The surface that this binder covers is built mostly from helices, with short loops alongside, and it mixes aromatic and aliphatic side chains with polar and charged ones. It belongs to a phosphohydrolase from Flavobacteriales, and the design set against it is a minibinder of 82 residues. Every structure and every effect on binding described here is a computational prediction, with no measurement behind it.

Target sequence: MKFSAAKTYILRMLKRELPPNLHYHGLHHTWDVFNSAKIIAKKEGLNDTKTKLLLTATLYHDSGYILTYSDNETVAIGLVEDILPSFGYDPAQIEIISNIILSTKKGVEPKNKLEFIMSDADHDYFGRSDYHVIADSLQRELTEYNIPMTEKQWTETQLDYLENQHRYYTQSSIDMREEKKNKNIQELKNKLLKL

Starting binder sequence: DDDDDDEDVDTLIEKLLKRFAGDPEIQRKLRKLQKEYRRNGGDNSELYKIGYSTLQLLYGGIDLDDEDIEDIRNFREKLFDN

Structure prediction before any mutation:
Amino acid sequence: MKFSAAKTYILRMLKRELPPNLHYHGLHHTWDVFNSAKIIAKKEGLNDTKTKLLLTATLYHDSGYILTYSDNETVAIGLVEDILPSFGYDPAQIEIISNIILSTKKGVEPKNKLEFIMSDADHDYFGRSDYHVIADSLQRELTEYNIPMTEKQWTETQLDYLENQHRYYTQSSIDMREEKKNKNIQELKNKLLKL
Amino acid sequence: DDDDDDEDVDTLIEKLLKRFAGDPEIQRKLRKLQKEYRRNGGDNSELYKIGYSTLQLLYGGIDLDDEDIEDIRNFREKLFDN
């Protein structure tokens, strides 16, 4: 695996080709997920090969937004299959990366340690102090893509996702993020009472 | 400096101004953020809005090394943890 070359290639493509109205799913989100996955993978004791597979998946996971907002994961998997062979990734490695990307799709549950770390990295901000400003960027993006919500509807959507749909899978992410995630939930509940 | 974790937001902005000296748009955003911070302090909504748009620009690089990412992460943590 020529990991550094594959990384540089996709980051250049994302910077050049991602739509500018992706307030949430921009290059900054790719970097955030990449860095979060790197930290969690280290704390979980992932070996070098598995870490490279995971980090490749983080870099490519939102590449489908170049072409489509809906079902972007299918497009991202197509890009992985088209691009990664030229960087020395074999078919088994590409299948692992594709399954990690597929696990980020709504309604698909992560099934193994790499997919657990990917899910926790993709939702790392749920347990951080920058949660609200990031969530606001997602609301703006959804509005740009014809899914507008009132402040009350958006607050209710966030609470439903945080309380009923999301969990951290790794003990590392639970230890780092669960307490602040609960504080963020309480802040949203308090906000909802005033709406 | 191994204990930079205690640096305030203003000091971290100065650090980023030096790291990104060759990027005029980043310079303008960081200076706007610094002005907001010095005028009104932490824990204000305008600071957080400017801060997040600045983070989006900082993460606009494709050749960010580990030190860049660490400096950006420390800035994010200090900015929003007031």
């Amino acid at each position: 695996m020529k990991f550094s070359a594959a990384k540089t290639y996709i980051l250049r493509m994302l910077k050049r080709e991602l739509p500018p109205n992706l307030h949430y799913h921009g290059l900054h989100h790719t970097w955030d997920v990449f860095n979060s996955a790197k930290i969690i993978a280290k704390k979980e004791g992932l070996n070098d090969t598995k870490t490279k597979l995971l980090l490749t998946a983080t870099l490519y996971h939102d590449s489908g937004y170049i072409l489509t907002y809906s079902d972007n994961e299918t497009v991202a998997i197509g890009l992985v299959e088209d691009i990664l062979p030229s960087f020395g990734y074999d078919p088994a490695q590409i299948e692992i990366i594709s399954n990690i990307i597929l696990s980020t799709k709504k309604g698909v549950e992560p099934k193994n340690k790499l997919e657990f770390i990917m899910s926790d990295a993709d939702h790392d901000y749920f347990g951080r102090s920058d949660y609200h400003v990031i969530a606001d960027s997602l609301q703006r993006e959804l509005t740009e893509y014809n899914i507008p919500m009132t402040e009350k509807q958006w607050t209710e959507t966030q609470l439903d996702y945080l309380e009923n749909q999301h969990r951290y899978y790794t003990q590392s992410s639970i230890d780092m993020r669960e307490e602040k995630k609960n504080k963020n939930i309480q802040e949203l509940k308090n906000k909802l009472l005033k709406l | 400096d191994d204990d930079d974790d205690d640096e305030d937001v203003d000091t971290l902005i100065e650090k980023l101004l030096k790291r990104f000296a060759g990027d005029p748009e980043i310079q303008r955003k960081l200076r706007k953020l610094q002005k907001e911070y010095r005028r009104n302090g932490g824990d204000n909504s305008e600071l957080y809005k400017i801060g997040y748009s600045t983070l989006q620009l900082l993460y606009g690089g494709i050749d960010l090394d580990d030190e860049d990412i660490e400096d950006i992460r420390n800035f994010r943590e200090k900015l929003f943890d007031n």

In the starting model, the binder works mainly through its third and fourth helices. From helix 3, Y52 hydrogen bonds to target H28 and S137, Q56 reaches the backbone of target H23, and Y59 lies against target H28 and W31. From helix 4, I69 meets target W31 and N35, R76 forms salt bridges with target D32 and D130, and F80 covers target S129, D130 and V133. Each candidate is made from the best design so far, called the parent sequence, and is judged against it.

The first candidate, I69H, is predicted to bind less tightly than the parent sequence. The isoleucine on helix 4 rests against target W31 and N35, while histidine keeps only W31. Binder G61 also loses its backbone hydrogen bond to that tryptophan. A polar ring probably suits this spot less well than a branched hydrocarbon does, and I69 stays.

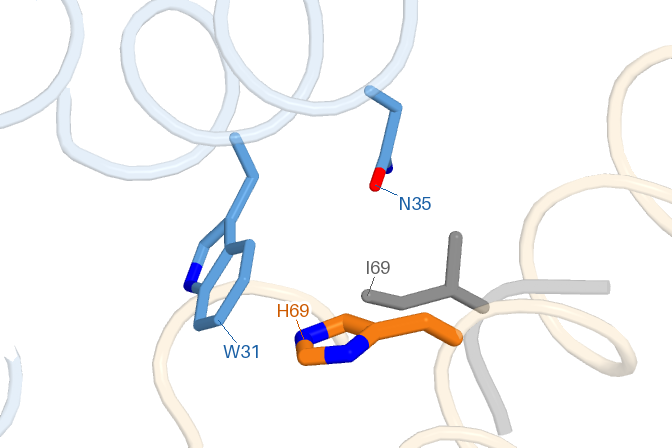
I69H beside target W31 and N35, with the old side chain in gray, the new one in orange and the target's residues in blue. Each close-up shows one of several predicted models, with close polar atoms joined by dashes; only those that persist from model to model count as bonds in the text.

Here is what R73S does to the binder: it leaves predicted affinity about the same. The arginine, also on helix 4, only grazes target N35, whereas serine forms a hydrogen bond to it. A new hydrogen bond need not be a net gain, since both partners give up bonds to water to make it, and that may be the case here. The parent sequence is unchanged.

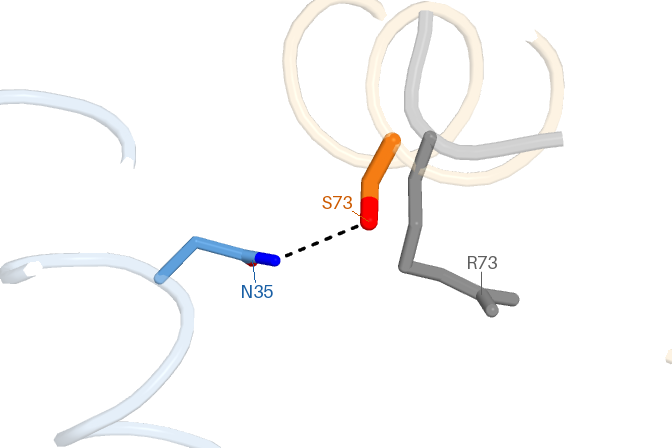
R73S shown with target N35.

At the same position, R73Y seems to help predicted binding a great deal. Tyrosine lies against target N35 and extends to I39, so its broad ring plausibly covers surface that neither arginine nor serine uses well. Elsewhere, binder Y48 meets target S129, binder Q56 gains a hydrogen bond to target H28, and binder D66 pairs with target K7. The binder's G61 and I62 give up contacts with target W31, L11 and R12. This candidate becomes the parent sequence.

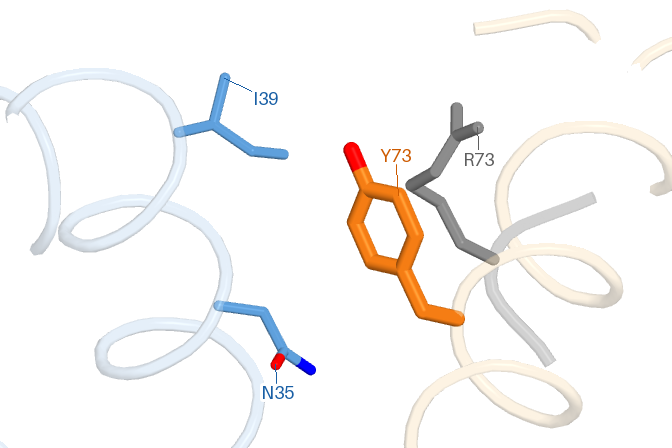
R73Y shown with target N35 and I39.

The candidate carrying E77D and F80G is expected to bind far less tightly than its parent. Before the change, binder E77 just brushes target R177, while F80 rests on target D130 and hydrogen bonds to S129 through its backbone. Afterward, the binder cannot be placed reliably. Glycine removes the ring and tends to loosen a helix, and aspartate is a poorer helix former than glutamate, so either could contribute. Neither is kept.

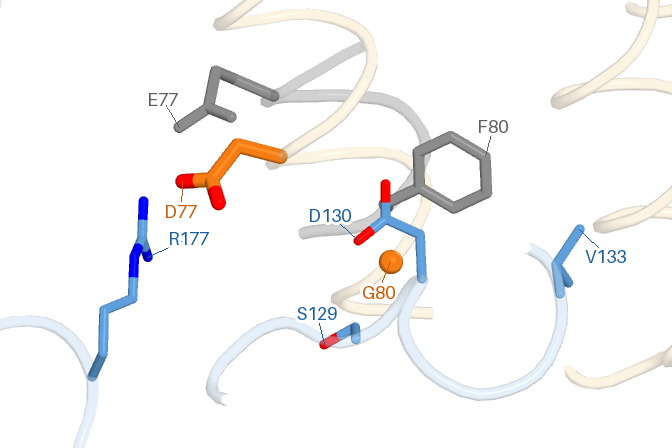
F80G and E77D shown with target S129, D130, V133 and R177.

Making the substitution I69V keeps modelled affinity roughly where it is. In the current parent, isoleucine contacts target W31, and valine does the same with one carbon fewer. Read alongside the histidine result, this suggests that nonpolar character matters more here than exact length. With no clear gain, the parent keeps I69.

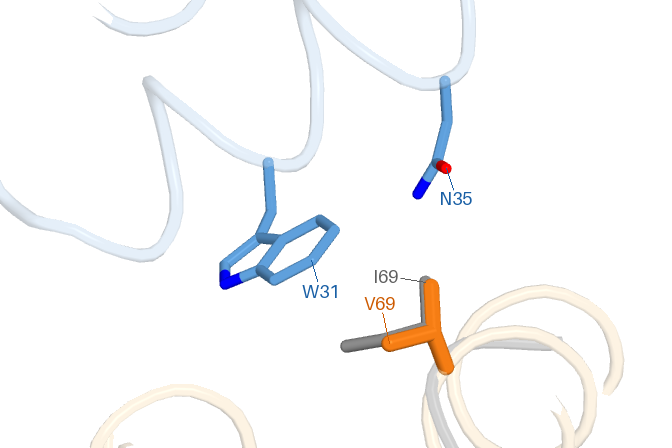
I69V shown with target W31 and N35.

Y73I appears to hurt binding in the prediction. Isoleucine still touches target N35 but falls short of I39, and the contacts from binder Y48 to target S129 and from binder D66 to target K7 disappear. Being hydrophobic is apparently not enough at position 73, where the reach or flat shape of the ring seems to count. Tyrosine remains.

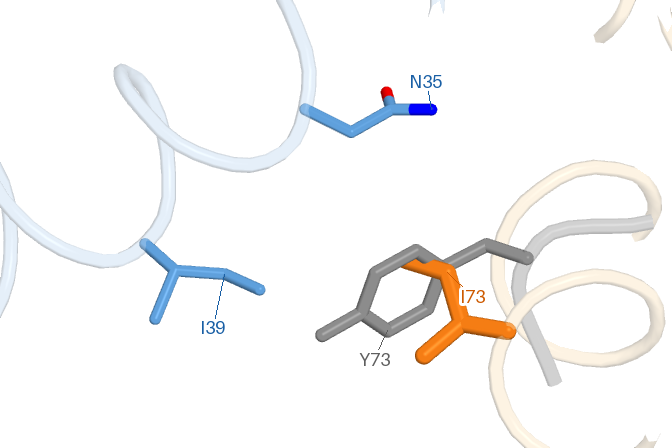
Y73I shown with target N35 and I39.

With Y52N and I69V together, the binder is computed to hold the target much less tightly. Y52 hydrogen bonds to target H28 and S137 while nestling against them, V133 and I134. The much shorter asparagine retains only V133. Valine at 69 touches target W31 and N35, and since it makes little difference alone, the loss of tyrosine is the likely cause. The pair is discarded.

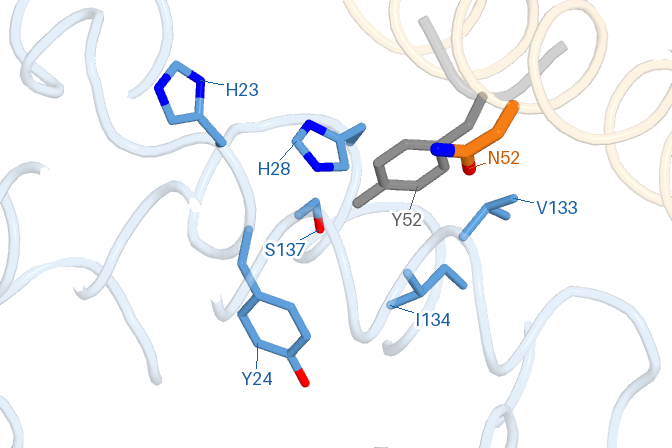
Y52N shown with target H23, Y24, H28, V133, I134 and S137.

The effect of Y48T with E77P is to lower predicted affinity sharply. In the parent, Y48 on helix 3 leans on target S129, and E77 lies at the fringe of target R177. The candidate has no dependable bound arrangement from which to read new contacts. Proline may disrupt helix 4, because it lacks the backbone hydrogen that helices rely on, and threonine lacks the reach of tyrosine. Their effects cannot be separated, and both are dropped.

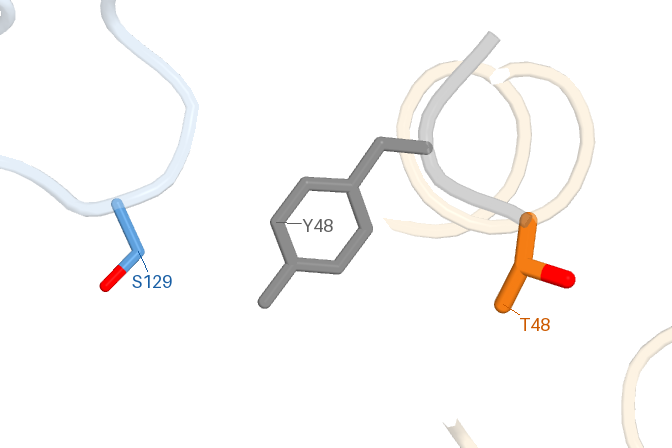
Y48T shown with target S129, with the variant laid onto the earlier design's pose.

Combining F80A with N82Y seems to do serious harm to modelled binding. Alanine preserves the backbone hydrogen bond to target S129 but no longer covers D130. At the binder's tail, N82 lies against target R128 and hydrogen bonds to the backbone of S129, whereas tyrosine finds no lasting partner. Both substitutions take contacts away from the same target loop, which may explain the size of the drop. The parent sequence stands.

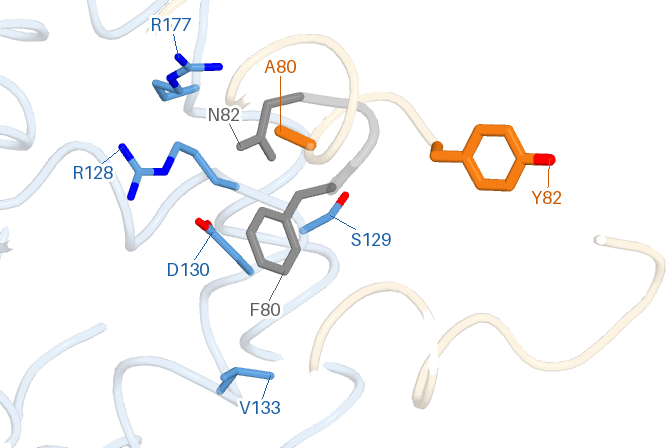
F80A and N82Y shown with target R128, S129, D130, V133 and R177.

The L55F and Q56E candidate is predicted to bind far more weakly than the parent. Binder position 55 hardly reaches target H28 with either side chain. At 56, glutamate stays against H28 but loses the hydrogen bonds that glutamine makes to it and to the backbone of target H23. Glutamine's amide can donate hydrogen bonds and a charged carboxylate cannot, which is a plausible explanation, although L55F may share the blame. A new salt bridge from binder E77 to target R177 does not rescue the candidate, and it is set aside.

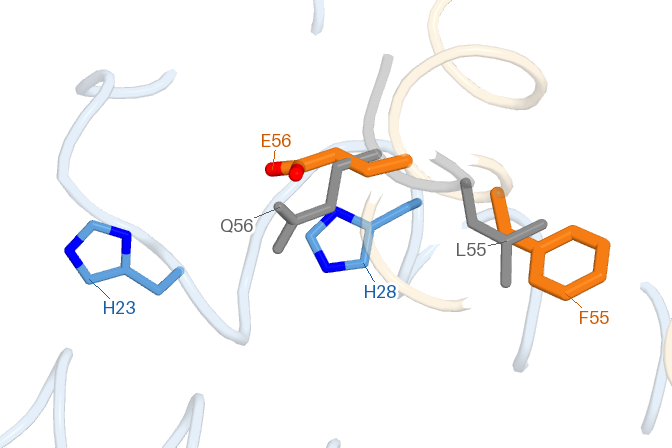
Q56E and L55F shown with target H23 and H28.

What Y59L does is reduce computed affinity. Leucine touches target H28 and W31 just as tyrosine does, so the direct partners do not explain the result. An aromatic ring may fit those target rings better, or the cost may be indirect, since binder Y48, Y52 and D66 each lose some contact with the target. Y59 is retained.

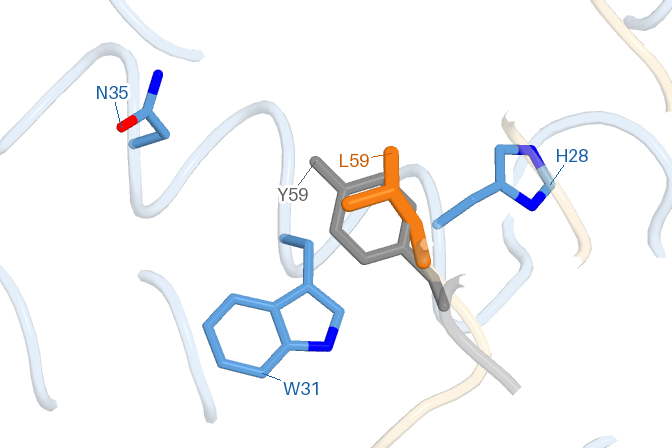
Y59L shown with target H28, W31 and N35.

Y73R together with F80N looks very damaging to predicted binding. The parent's rings sit on target N35 and I39 and on target D130, respectively, and without them no trustworthy placement emerges. Returning to arginine undoes the earlier large gain, so this candidate says little about asparagine at 80 by itself. Neither substitution goes forward.

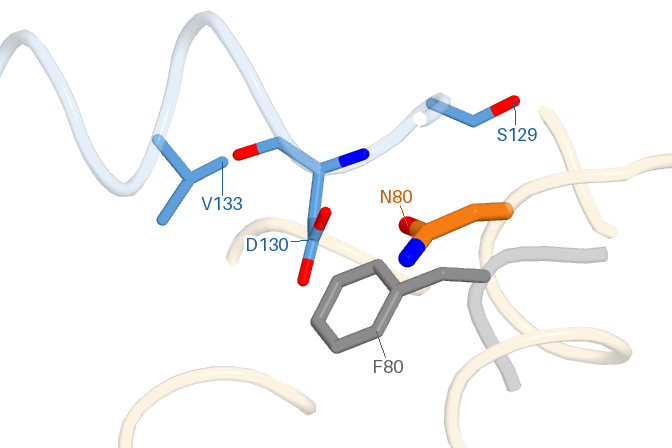
F80N shown with target S129, D130 and V133.

A candidate with Y52D and F80Y is expected to bind much less tightly than the parent. Aspartate at 52, like asparagine before it, keeps only target V133. The binder shifts, and its Q56 loses the hydrogen bonds to target H23 and H28. Tyrosine at 80 covers target S129, D130 and V133, which makes position 52 the stronger suspect, though F80Y is not tested alone. The parent is kept.

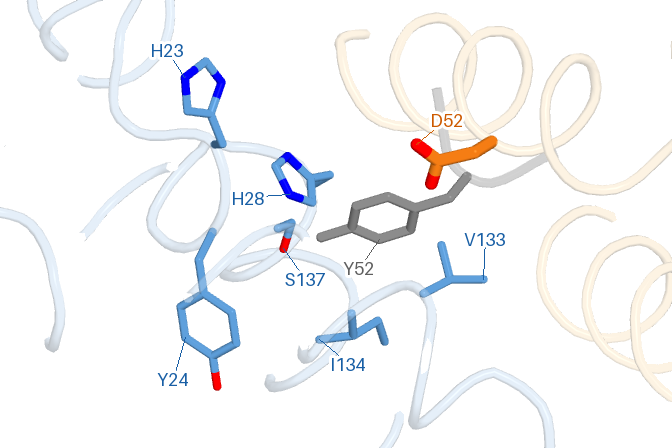
Y52D shown with target H23, Y24, H28, V133, I134 and S137.

Introducing E14I and N82P lowers modelled affinity. Position 14, on binder helix 1, makes no consistent contact with the target in either form. Proline at 82 gives up the asparagine's hold on target R128 and S129, and binder R76 loses its salt bridge to target D32. The tail offers the more direct explanation, but an effect of E14I on the binder's own fold cannot be excluded. Both are left behind.

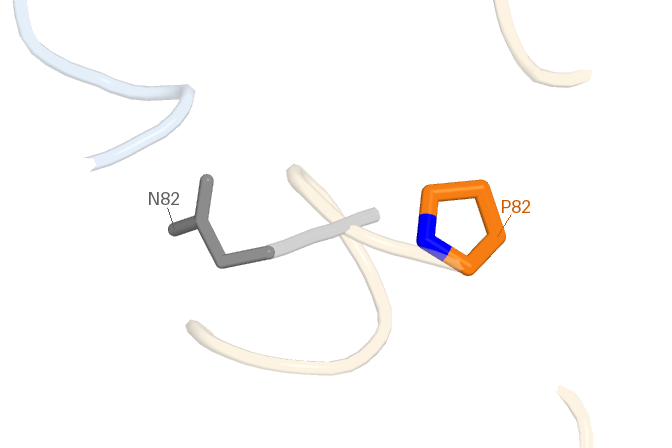
N82P, with the old binder laid onto the new pose and no target residue near enough to draw.

The pairing of G60N and I62A seems to help predicted binding. G60, at the end of helix 3, makes a backbone hydrogen bond to target K15, while asparagine only skims target K15 and L27. In the adjoining binder loop, position 62 has just a glancing contact with K15 before and after. These contacts do not account for the gain, and neither substitution can be credited alone. Both are carried forward.

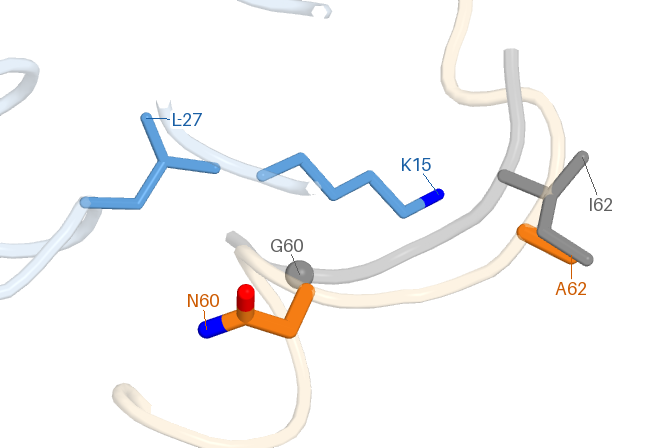
G60N and I62A shown with target K15 and L27.

The best design overall therefore carries G60N, I62A and R73Y. It is predicted to bind far better than the starting binder, and its interface is modelled with confidence.

Final binder sequence: DDDDDDEDVDTLIEKLLKRFAGDPEIQRKLRKLQKEYRRNGGDNSELYKIGYSTLQLLYNGADLDDEDIEDIYNFREKLFDN

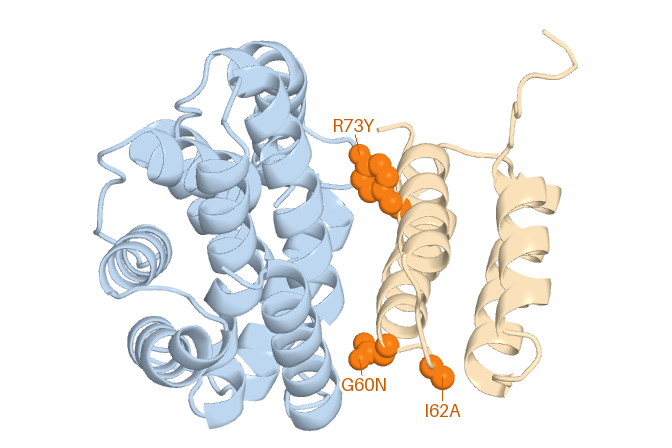
The whole final complex, with the target in pale blue, the binder in pale orange and the side chains that differ from the start as orange spheres.

For this target, the predictions favor aromatic side chains presented along binder helices 3 and 4. Tyrosine at 52 joins hydrogen bonds to target H28 and S137 with nonpolar contact at V133 and I134. Tyrosine at 59 meets target H28 and W31 and outperforms leucine. Tyrosine at 73 spans target N35 and I39 and gives the clearest gain from a single substitution. Position 69 does well with a branched nonpolar residue, either isoleucine or valine, against target W31.

Around these, the favored design has glutamine at 56 for hydrogen bonds to target H23 and H28, and it sets Y48, F80 and N82 against the target loop from R128 to D130. The support for those choices, as for N60 with A62, comes from paired substitutions. Binder R76 keeps a salt bridge to target D32 but is never varied. The predictions argue against short polar residues at 52, histidine at 69 and aliphatic replacements for the rings at 59 and 73. With less certainty about individual causes, they also discourage a negative charge at 56, small residues at 80, and glycine or proline near the end of helix 4.